Mutating a minibinder against a ketosteroid isomerase-like protein

Our target was a ketosteroid isomerase-like protein from Bacteroidota.

Target sequence: MSNREILEKANEAFSRGDYEGFLTYCTEDTKWTYVGDRILDGKDKVREYLANAYDESTFQINRYVESGDDLVAIGSIQLKDDRGKIVNYAFCDVWKFRDGKMAELNAFVIKN

Starting minibinder, 82 residues: GREELEEVAAEIMAVVDGYTEKDYIPLLLLLNRFVNAFKAIVGDGERFRSAVEEMRAIKKSLKSDPEGSLAATRALVERLMQ

This is the structural model for those sequences.
């Protein structure tokens, strides 16, 4: 499977709330950097973050850029604020793969 | 659909019945799955949003008040299964 196909399968699990299924596509030392926000170092930290978070967000990937072990997914996220209003964000997720698993994420999320 | 809701509910009740500190993260993940399965049945409306708010309250207090949070979890599962 290509890195794009792997991310698509992981996102299918994520979209149905199967976060353990999503995590099977990550390396044990996966490291997620939400640029300007926080760093999640290791699968256990990612698991805890996903377990605690439930934000009713939806997202759409509009474009992929693939090069070697890197896969960039570009798209939009809809989040509800404290008042229930939908707020739109653009995102750029830079994934690095290792041995067919998601090893690093650098996520850039910008309010529109 | 309904089958997934029933399966996740059973898993939640098993975890709640034998709950220890090791079950903290597993229970949070099961609650996420349960509320998503509920959404698939009732849609994105007031019943779903109320369930999400209740789940968030459970998650917030689970470490500080496990006994109360587990009771709230049982009540949530029982109500949404009806």
């Amino acid at each position: 499977m290509s890195n794009r196909e792997i991310l698509e399968k992981a996102n299918e699990a994520f979209s149905r709330g199967d976060y353990e299924g999503f995590l099977t596509y990550c390396t044990e030392d996966t490291k997620w950097t939400y640029v300007g926000d926080r760093i999640l170092d290791g699968k256990d930290k990612v698991r805890e973050y996903l377990a605690n978070a439930y934000d009713e967000s939806t997202f759409q990937i509009n474009r992929y850029v693939e090069s070697g072990d890197d896969l960039v997914a570009i798209g939009s996220i809809q989040l509800k604020d404290d008042r229930g209003k939908i707020v739109n964000y653009a995102f750029c997720d830079v994934w690095k793969f290792r041995d067919g698993k998601m090893a690093e994420l650098n996520a850039f999320v910008i309010k529109n | 659909g309904r089958e997934e809701l029933e399966e996740v509910a059973a898993e939640i009740m098993a975890v709640v019945d034998g709950y220890t500190e090791k079950d903290y993260i597993p229970l949070l993940l099961l609650l996420n799955r349960f509320v998503n399965a509920f959404k698939a049945i009732v849609g994105d409306g007031e019943r779903f949003r109320s369930a999400v708010e209740e789940m968030r309250a459970i998650k917030k207090s689970l470490k500080s008040d496990p006994e109360g949070s587990l009771a709230a979890t049982r009540a949530l599962v029982e109500r949404l299964m009806q």

Every structure and every effect on binding here was computed by a predictive model, and none was measured.

The first design made three binder mutations, L28F, L29R and D44E, and ranked worse than the starting sequence, our initial reference. L28 had rested on the target's A51 and N52, L29 on its Y19, E20, R47 and A51, and D44 had formed a salt bridge with its K80. The mutant could not be placed reliably. Arginine beside the target's positive R47 is one suspect among the three.

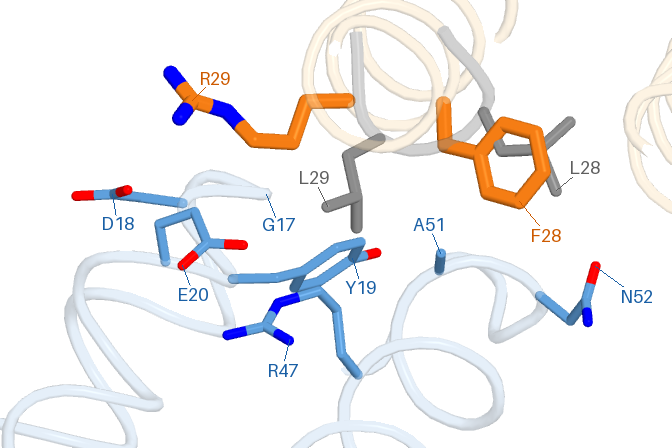
L29R and L28F near target Y19, R47, A51 and N52, with old side chains gray, new ones orange and target residues blue. Only one of the repeated predictions is pictured each time, with dashes for its possible hydrogen bonds; only those that persist from model to model count as bonds in the text.

Next came N36Q, in the binder's second helix, which outperformed the reference in silico. Asparagine had hydrogen-bonded to the target's Y54 and lain against it. Glutamine kept that bond and reached the target's R16 and G17, probably thanks to its extra methylene group. This design became the reference.

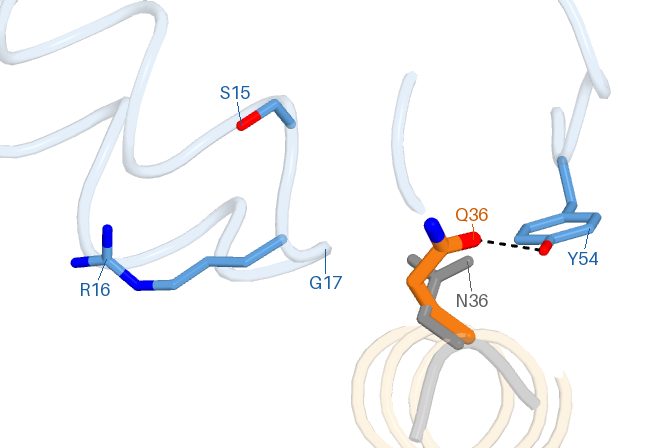
N36Q beside target R16, G17 and Y54.

D44W with V52Y ranked far worse. The binder's loop residue D44 had paired with target K80, while V52, in the third helix, had touched target Y54. With two large aromatics in their place, no dependable complex emerged, and we cannot divide the blame.

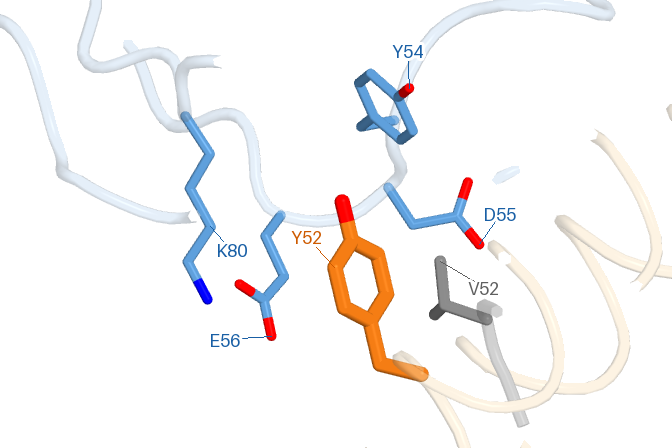
V52Y with target Y54, D55, E56 and K80.

Combining L28V and D44H underperformed by a wide margin in silico. Leucine had leaned on the target's A51, and aspartate had complemented its K80. The model could no longer settle on a binding arrangement. Valine is shorter than leucine and less comfortable in a helix, which may have contributed.

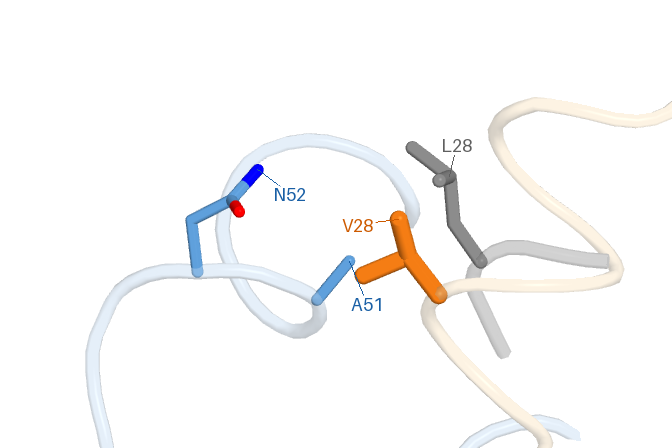
L28V next to target A51 and N52.

The design carrying L29N and K59I ranked far below the reference. L29 had nestled among the target's Y19, E20, R47, L50 and A51, and K59 had donated a hydrogen bond to the backbone of that same alanine. The new pose was uncertain, but either change could plausibly hurt: asparagine puts a polar group into a largely nonpolar contact, and an isoleucine side chain cannot donate hydrogen bonds.

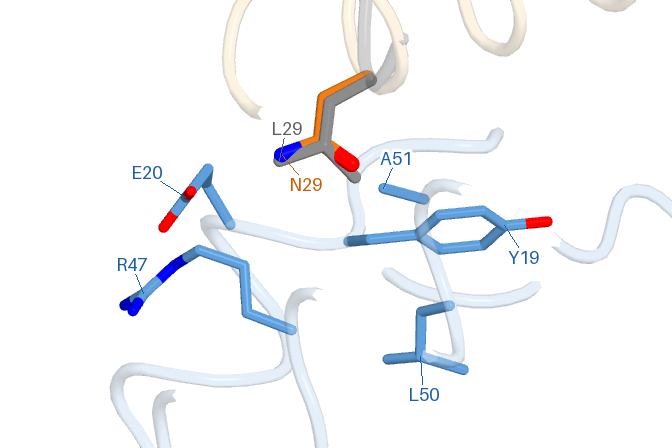
L29N, overlaid on the earlier pose, among target Y19, E20, R47, L50 and A51.

V52F on its own ranked worse. Valine had sat against the target's Y54, whereas the phenylalanine design found no convincing position. Perhaps the ring was hard to accommodate with the rest of the binder as it stood.

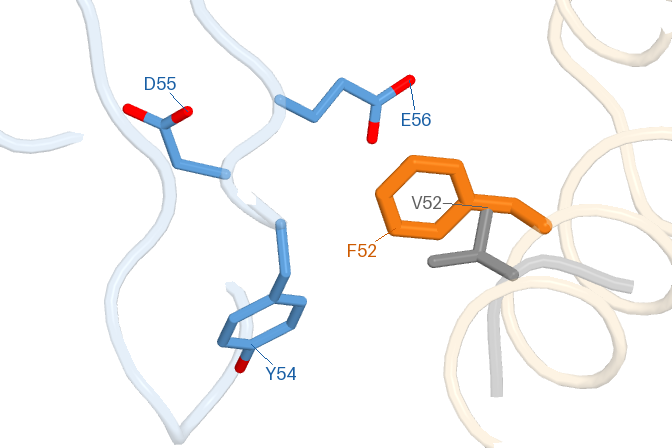
V52F near target Y54, D55 and E56.

With D44A, the ranking was essentially unchanged, and the reference stayed. The salt bridge to the target's K80 disappeared, and alanine made no lasting contact. So that bridge seems dispensable, as ion pairs exposed to water often are, and its loss alone probably did not explain the earlier results involving this position.

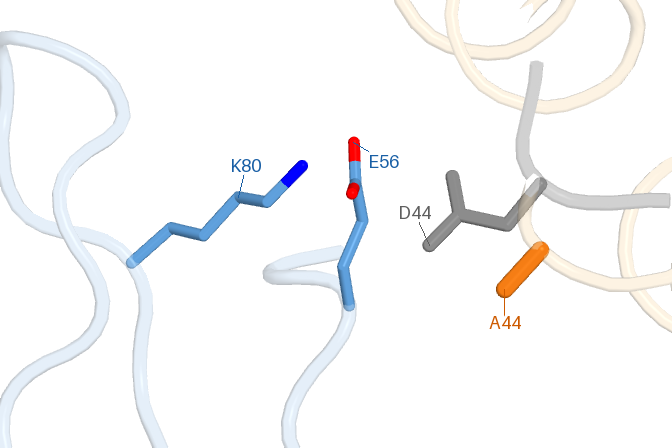
D44A with target E56 and K80.

I25A together with Q36M underperformed in silico. Isoleucine had covered the target's R47, E48 and A51, while alanine reached only R47. Methionine lay against the target's G17 and Y54, but gave up glutamine's hydrogen bond to Y54 and its contact with R16. Either the thinner packing or the missing polar group could have been responsible.

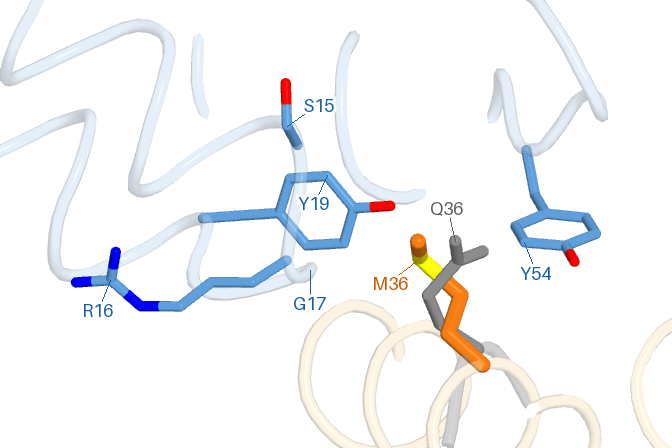
Q36M among target R16, G17, Y19 and Y54.

Then came L29W and N32W, which ranked much worse. L29 had occupied the patch between the target's Y19 and R47. N32 had touched the target's Y19 and Y54 and hydrogen-bonded to its backbone at L50 and A51. No trustworthy complex was predicted, possibly because two tryptophans a helical turn apart crowded this surface.

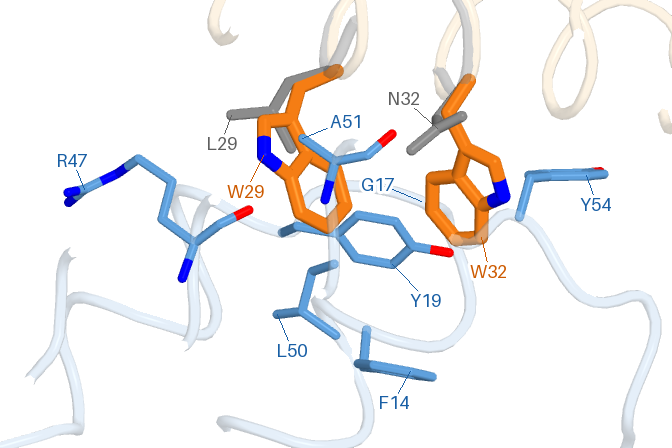
N32W and L29W, overlaid on the earlier pose, near target Y19, R47, L50, A51 and Y54.

Pairing A9G with V52F outperformed the reference in silico. Where valine had met the target's Y54, phenylalanine met its D55 and E56. Other contacts shifted too. Binder Y24 gained a hydrogen bond to target N52, and binder K59 gained one to the backbone of target A53, along with contact to Y54. Binder N32 lost its bonds to the target backbone and its contact with Y54.

Remember that V52F alone had ranked worse. Position 9, in the first helix, had no stable target contact before or after, so glycine presumably acted indirectly, perhaps by letting the helices settle differently. Both mutations were carried forward.

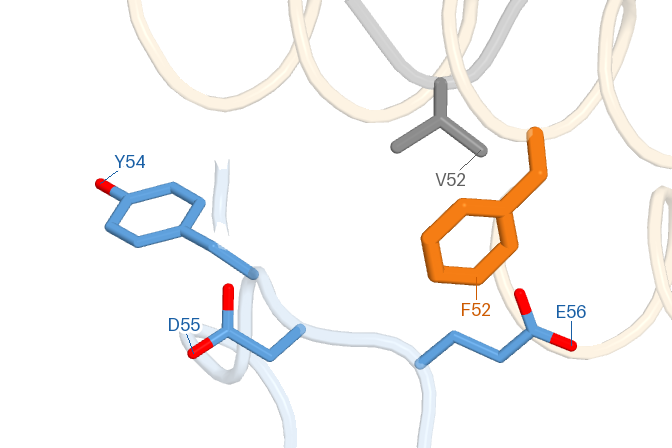
V52F alongside target Y54, D55 and E56.

The single mutation L28K ranked far worse than this new reference. Leucine had lain against the target's A51 and N52. Lysine kept the A51 contact and hydrogen-bonded to N52, while the binder's Y24 lost its own bond to that residue. Lysine and tyrosine may have been competing for one partner.

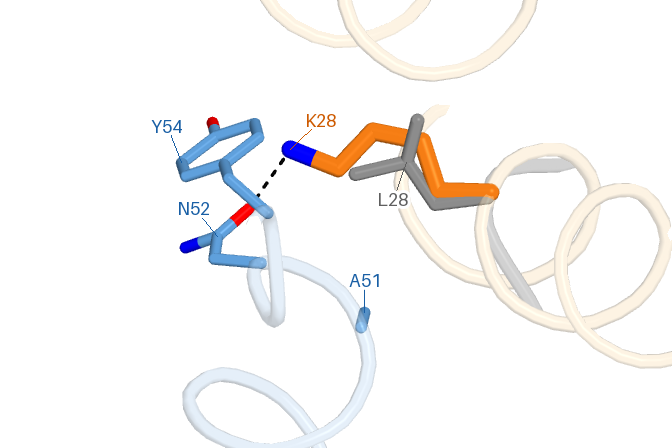
L28K near target A51, N52 and Y54.

Y24F plus K59G underperformed heavily in silico. Y24 had bonded to the target's N52, and K59 had bonded to the target backbone at A51 and A53 while lying along N52 and Y54. These mutations removed the tyrosine hydroxyl and the whole lysine side chain, and the binder's placement became uncertain. Glycine may also have loosened the third helix.

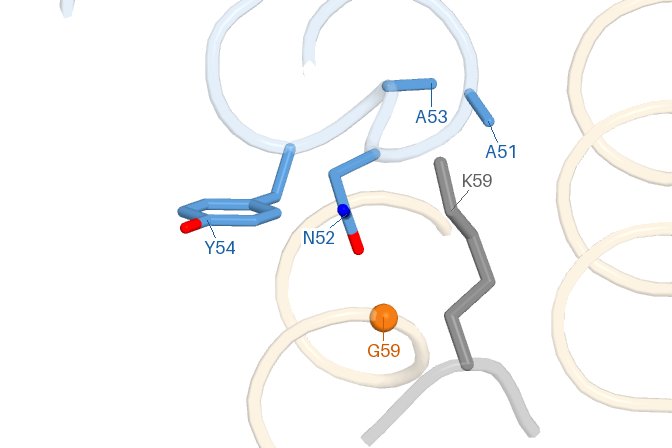
K59G beside target A51, N52, A53 and Y54.

A design with E11Q and F48Y ranked better. Phenylalanine had already touched the target's E56, and tyrosine preserved that contact while adding a hydrogen bond, a natural role for a hydroxyl near a carboxylate. Position 11 had no persistent target contact in either form. F48Y is thus the likelier cause, though it was never tested alone. Both mutations entered the reference.

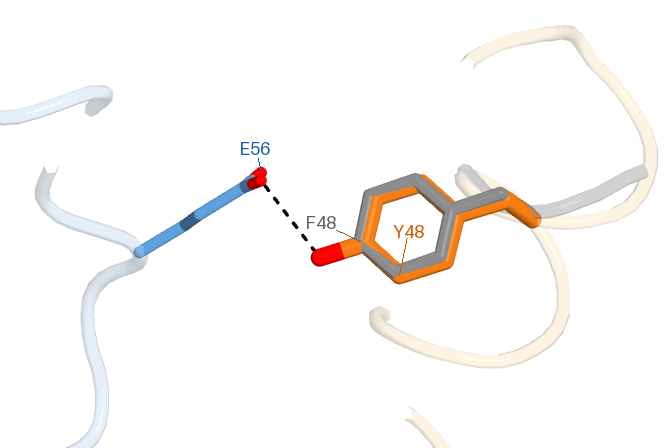
F48Y next to target E56.

Together, L28M, K39R and K60D ranked far worse. Methionine kept leucine's contact with the target's A51 but lost N52. K39 had only grazed the target's E56, K60 had rested on its Y54, and neither replacement held a contact. The hydrogen bonds from binder Y24 and Y48 also vanished. An added aspartate may suit this acidic stretch of the target poorly, but the losses were too scattered to assign.

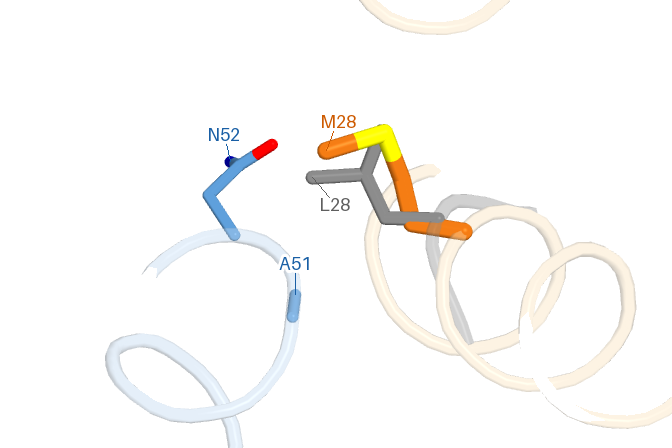
L28M with target A51 and N52.

L29S alone underperformed sharply in silico. Leucine had fitted against the target's Y19, E20, R47 and A51, and with serine the model gave no reliable docking. Here we can blame one position. A small polar side chain probably cannot replace leucine's packing against an aromatic ring and the carbon portions of its neighbors.

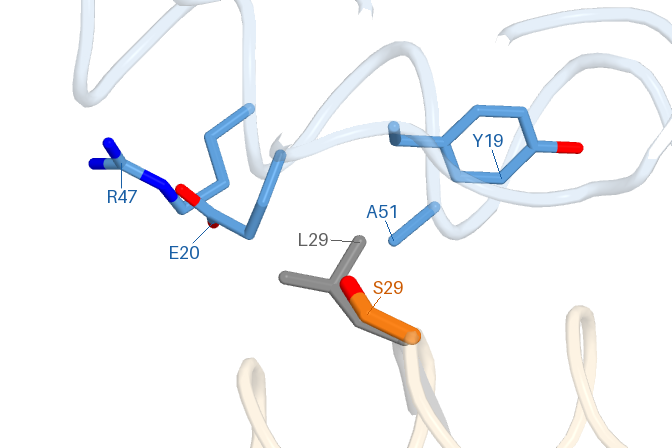
L29S among target Y19, E20, R47 and A51.

The combination of A10E, Q36N and Y48H ranked much worse. Position 10 made no consistent contact either way. Asparagine kept the target's R16 but no longer reached G17, while histidine retained both the packing and the hydrogen bond at its E56. Elsewhere, binder R56 lost its hold on target Y54 and D82, and binder K59 slipped off Y54. Preserving one local bond evidently did not preserve the wider interface.

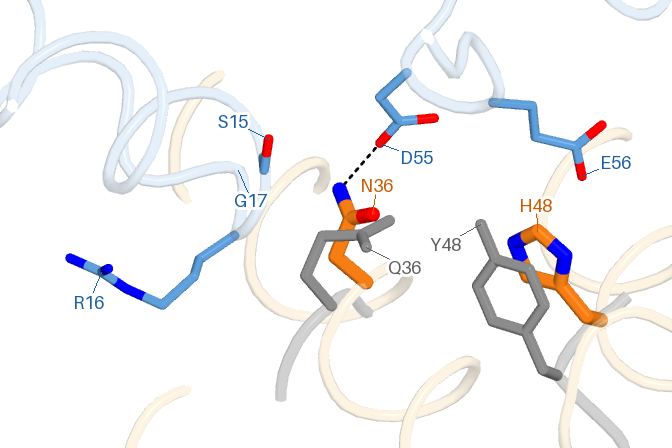
Q36N and Y48H near target R16, G17, D55 and E56.

G1S, Y24E and L28K jointly outperformed the reference in silico and were carried forward. Position 1 showed no regular target contact before or after. Glutamate 24 gave up tyrosine's bond to the target's N52 and found no other partner there. Lysine 28 kept leucine's contact with the target's A51 and hydrogen-bonded to N52.

That same lysine had ranked far worse beside Y24. Removing the tyrosine may have ended a competition, and a glutamate one turn away could help position the lysine and balance its charge. Both ideas are inferences, since the lysine's target contacts were the same in the two designs.

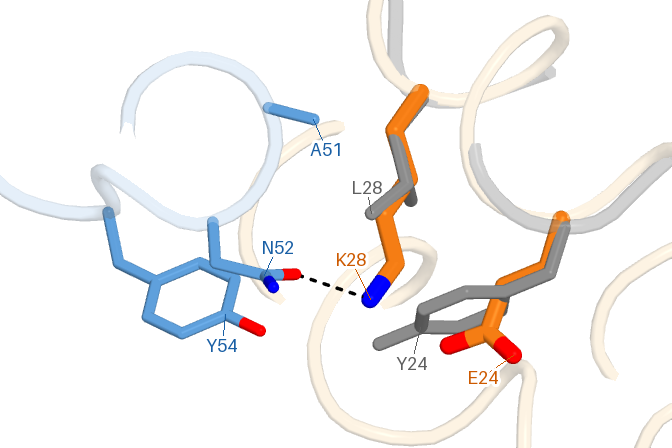
L28K and Y24E beside target A51, N52 and Y54.

K28L with N32Q ranked about level with the reference, which was retained. Leucine stayed on the target's A51 without lysine's bond to N52, while glutamine kept asparagine's contact with the target's Y19 and added G17. The effects may have cancelled, or both may have been small.

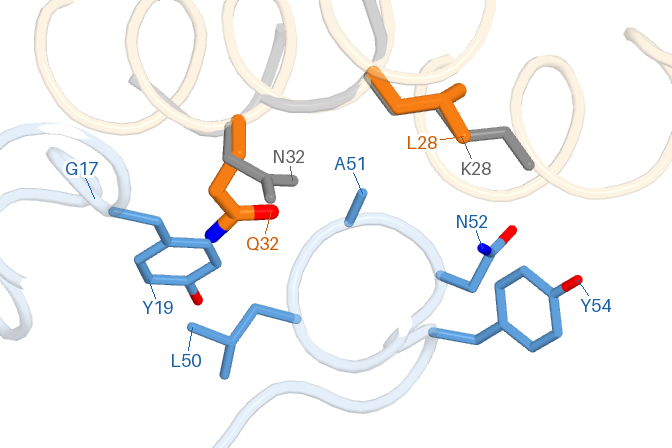
N32Q and K28L with target G17, Y19, A51 and N52.

With L29F, the design ranked far worse. Phenylalanine kept all of leucine's partners and also reached the target's L23 and L50. However, binder Y48 no longer packed against target E56, nor binder K60 against target Y54. The larger ring may have displaced the binder enough to disturb its third helix, so a richer local contact need not improve the whole.

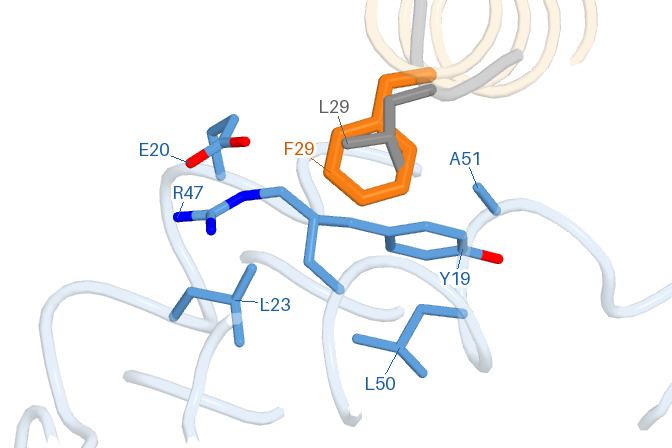
L29F among target Y19, E20, L23, R47, L50 and A51.

The best design overall was therefore the one carrying G1S, A9G, E11Q, Y24E, L28K, N36Q, F48Y and V52F. It ranked far better than the start, and its interface was predicted with confidence.

Final sequence: SREELEEVGAQIMAVVDGYTEKDEIPLKLLLNRFVQAFKAIVGDGERYRSAFEEMRAIKKSLKSDPEGSLAATRALVERLMQ

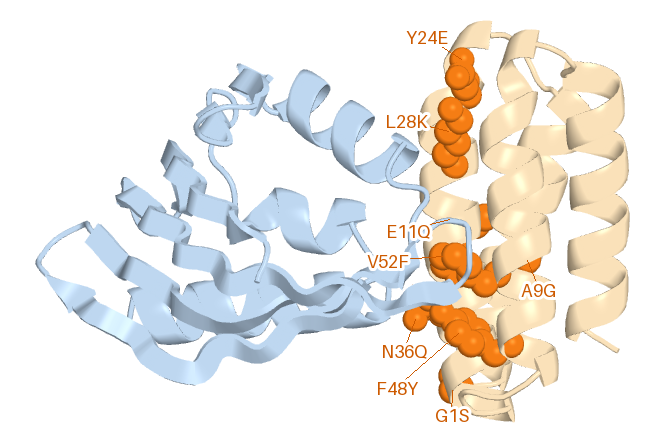
The final complex, with the target pale blue, the binder pale orange and side chains that differ from the start as orange spheres.

So what does this target want? On the binder's second helix, the predictions favor leucine at 29, against the target's Y19, E20, R47 and A51. Every design that replaced it ranked worse, so avoid both polar residues and bulky rings there. They also favor glutamine at 36, long enough to reach the target's R16 and G17, and, less certainly, isoleucine at 25 and an amide at 32. Position 28 depends on its neighbors: leucine suited the target's A51, while lysine, bonding to its N52, was favored in the design with binder E24 and strongly disfavored with Y24.

On the third helix, the favored design offers tyrosine at 48 to the target's E56, with phenylalanine at 52 beside it, a residue that ranked better only when A9G came too. Binder R56, K59 and K60 lay long, positive side chains along the target's Y54, with R56 pairing with target D55 and K59 bonding to the target backbone. None of those three was tested alone, but the predictions argue for keeping them. The salt bridge from binder position 44 appears optional. Above all, avoid judging positions 28 and 52 in isolation, because their predicted value reversed with the surrounding sequence.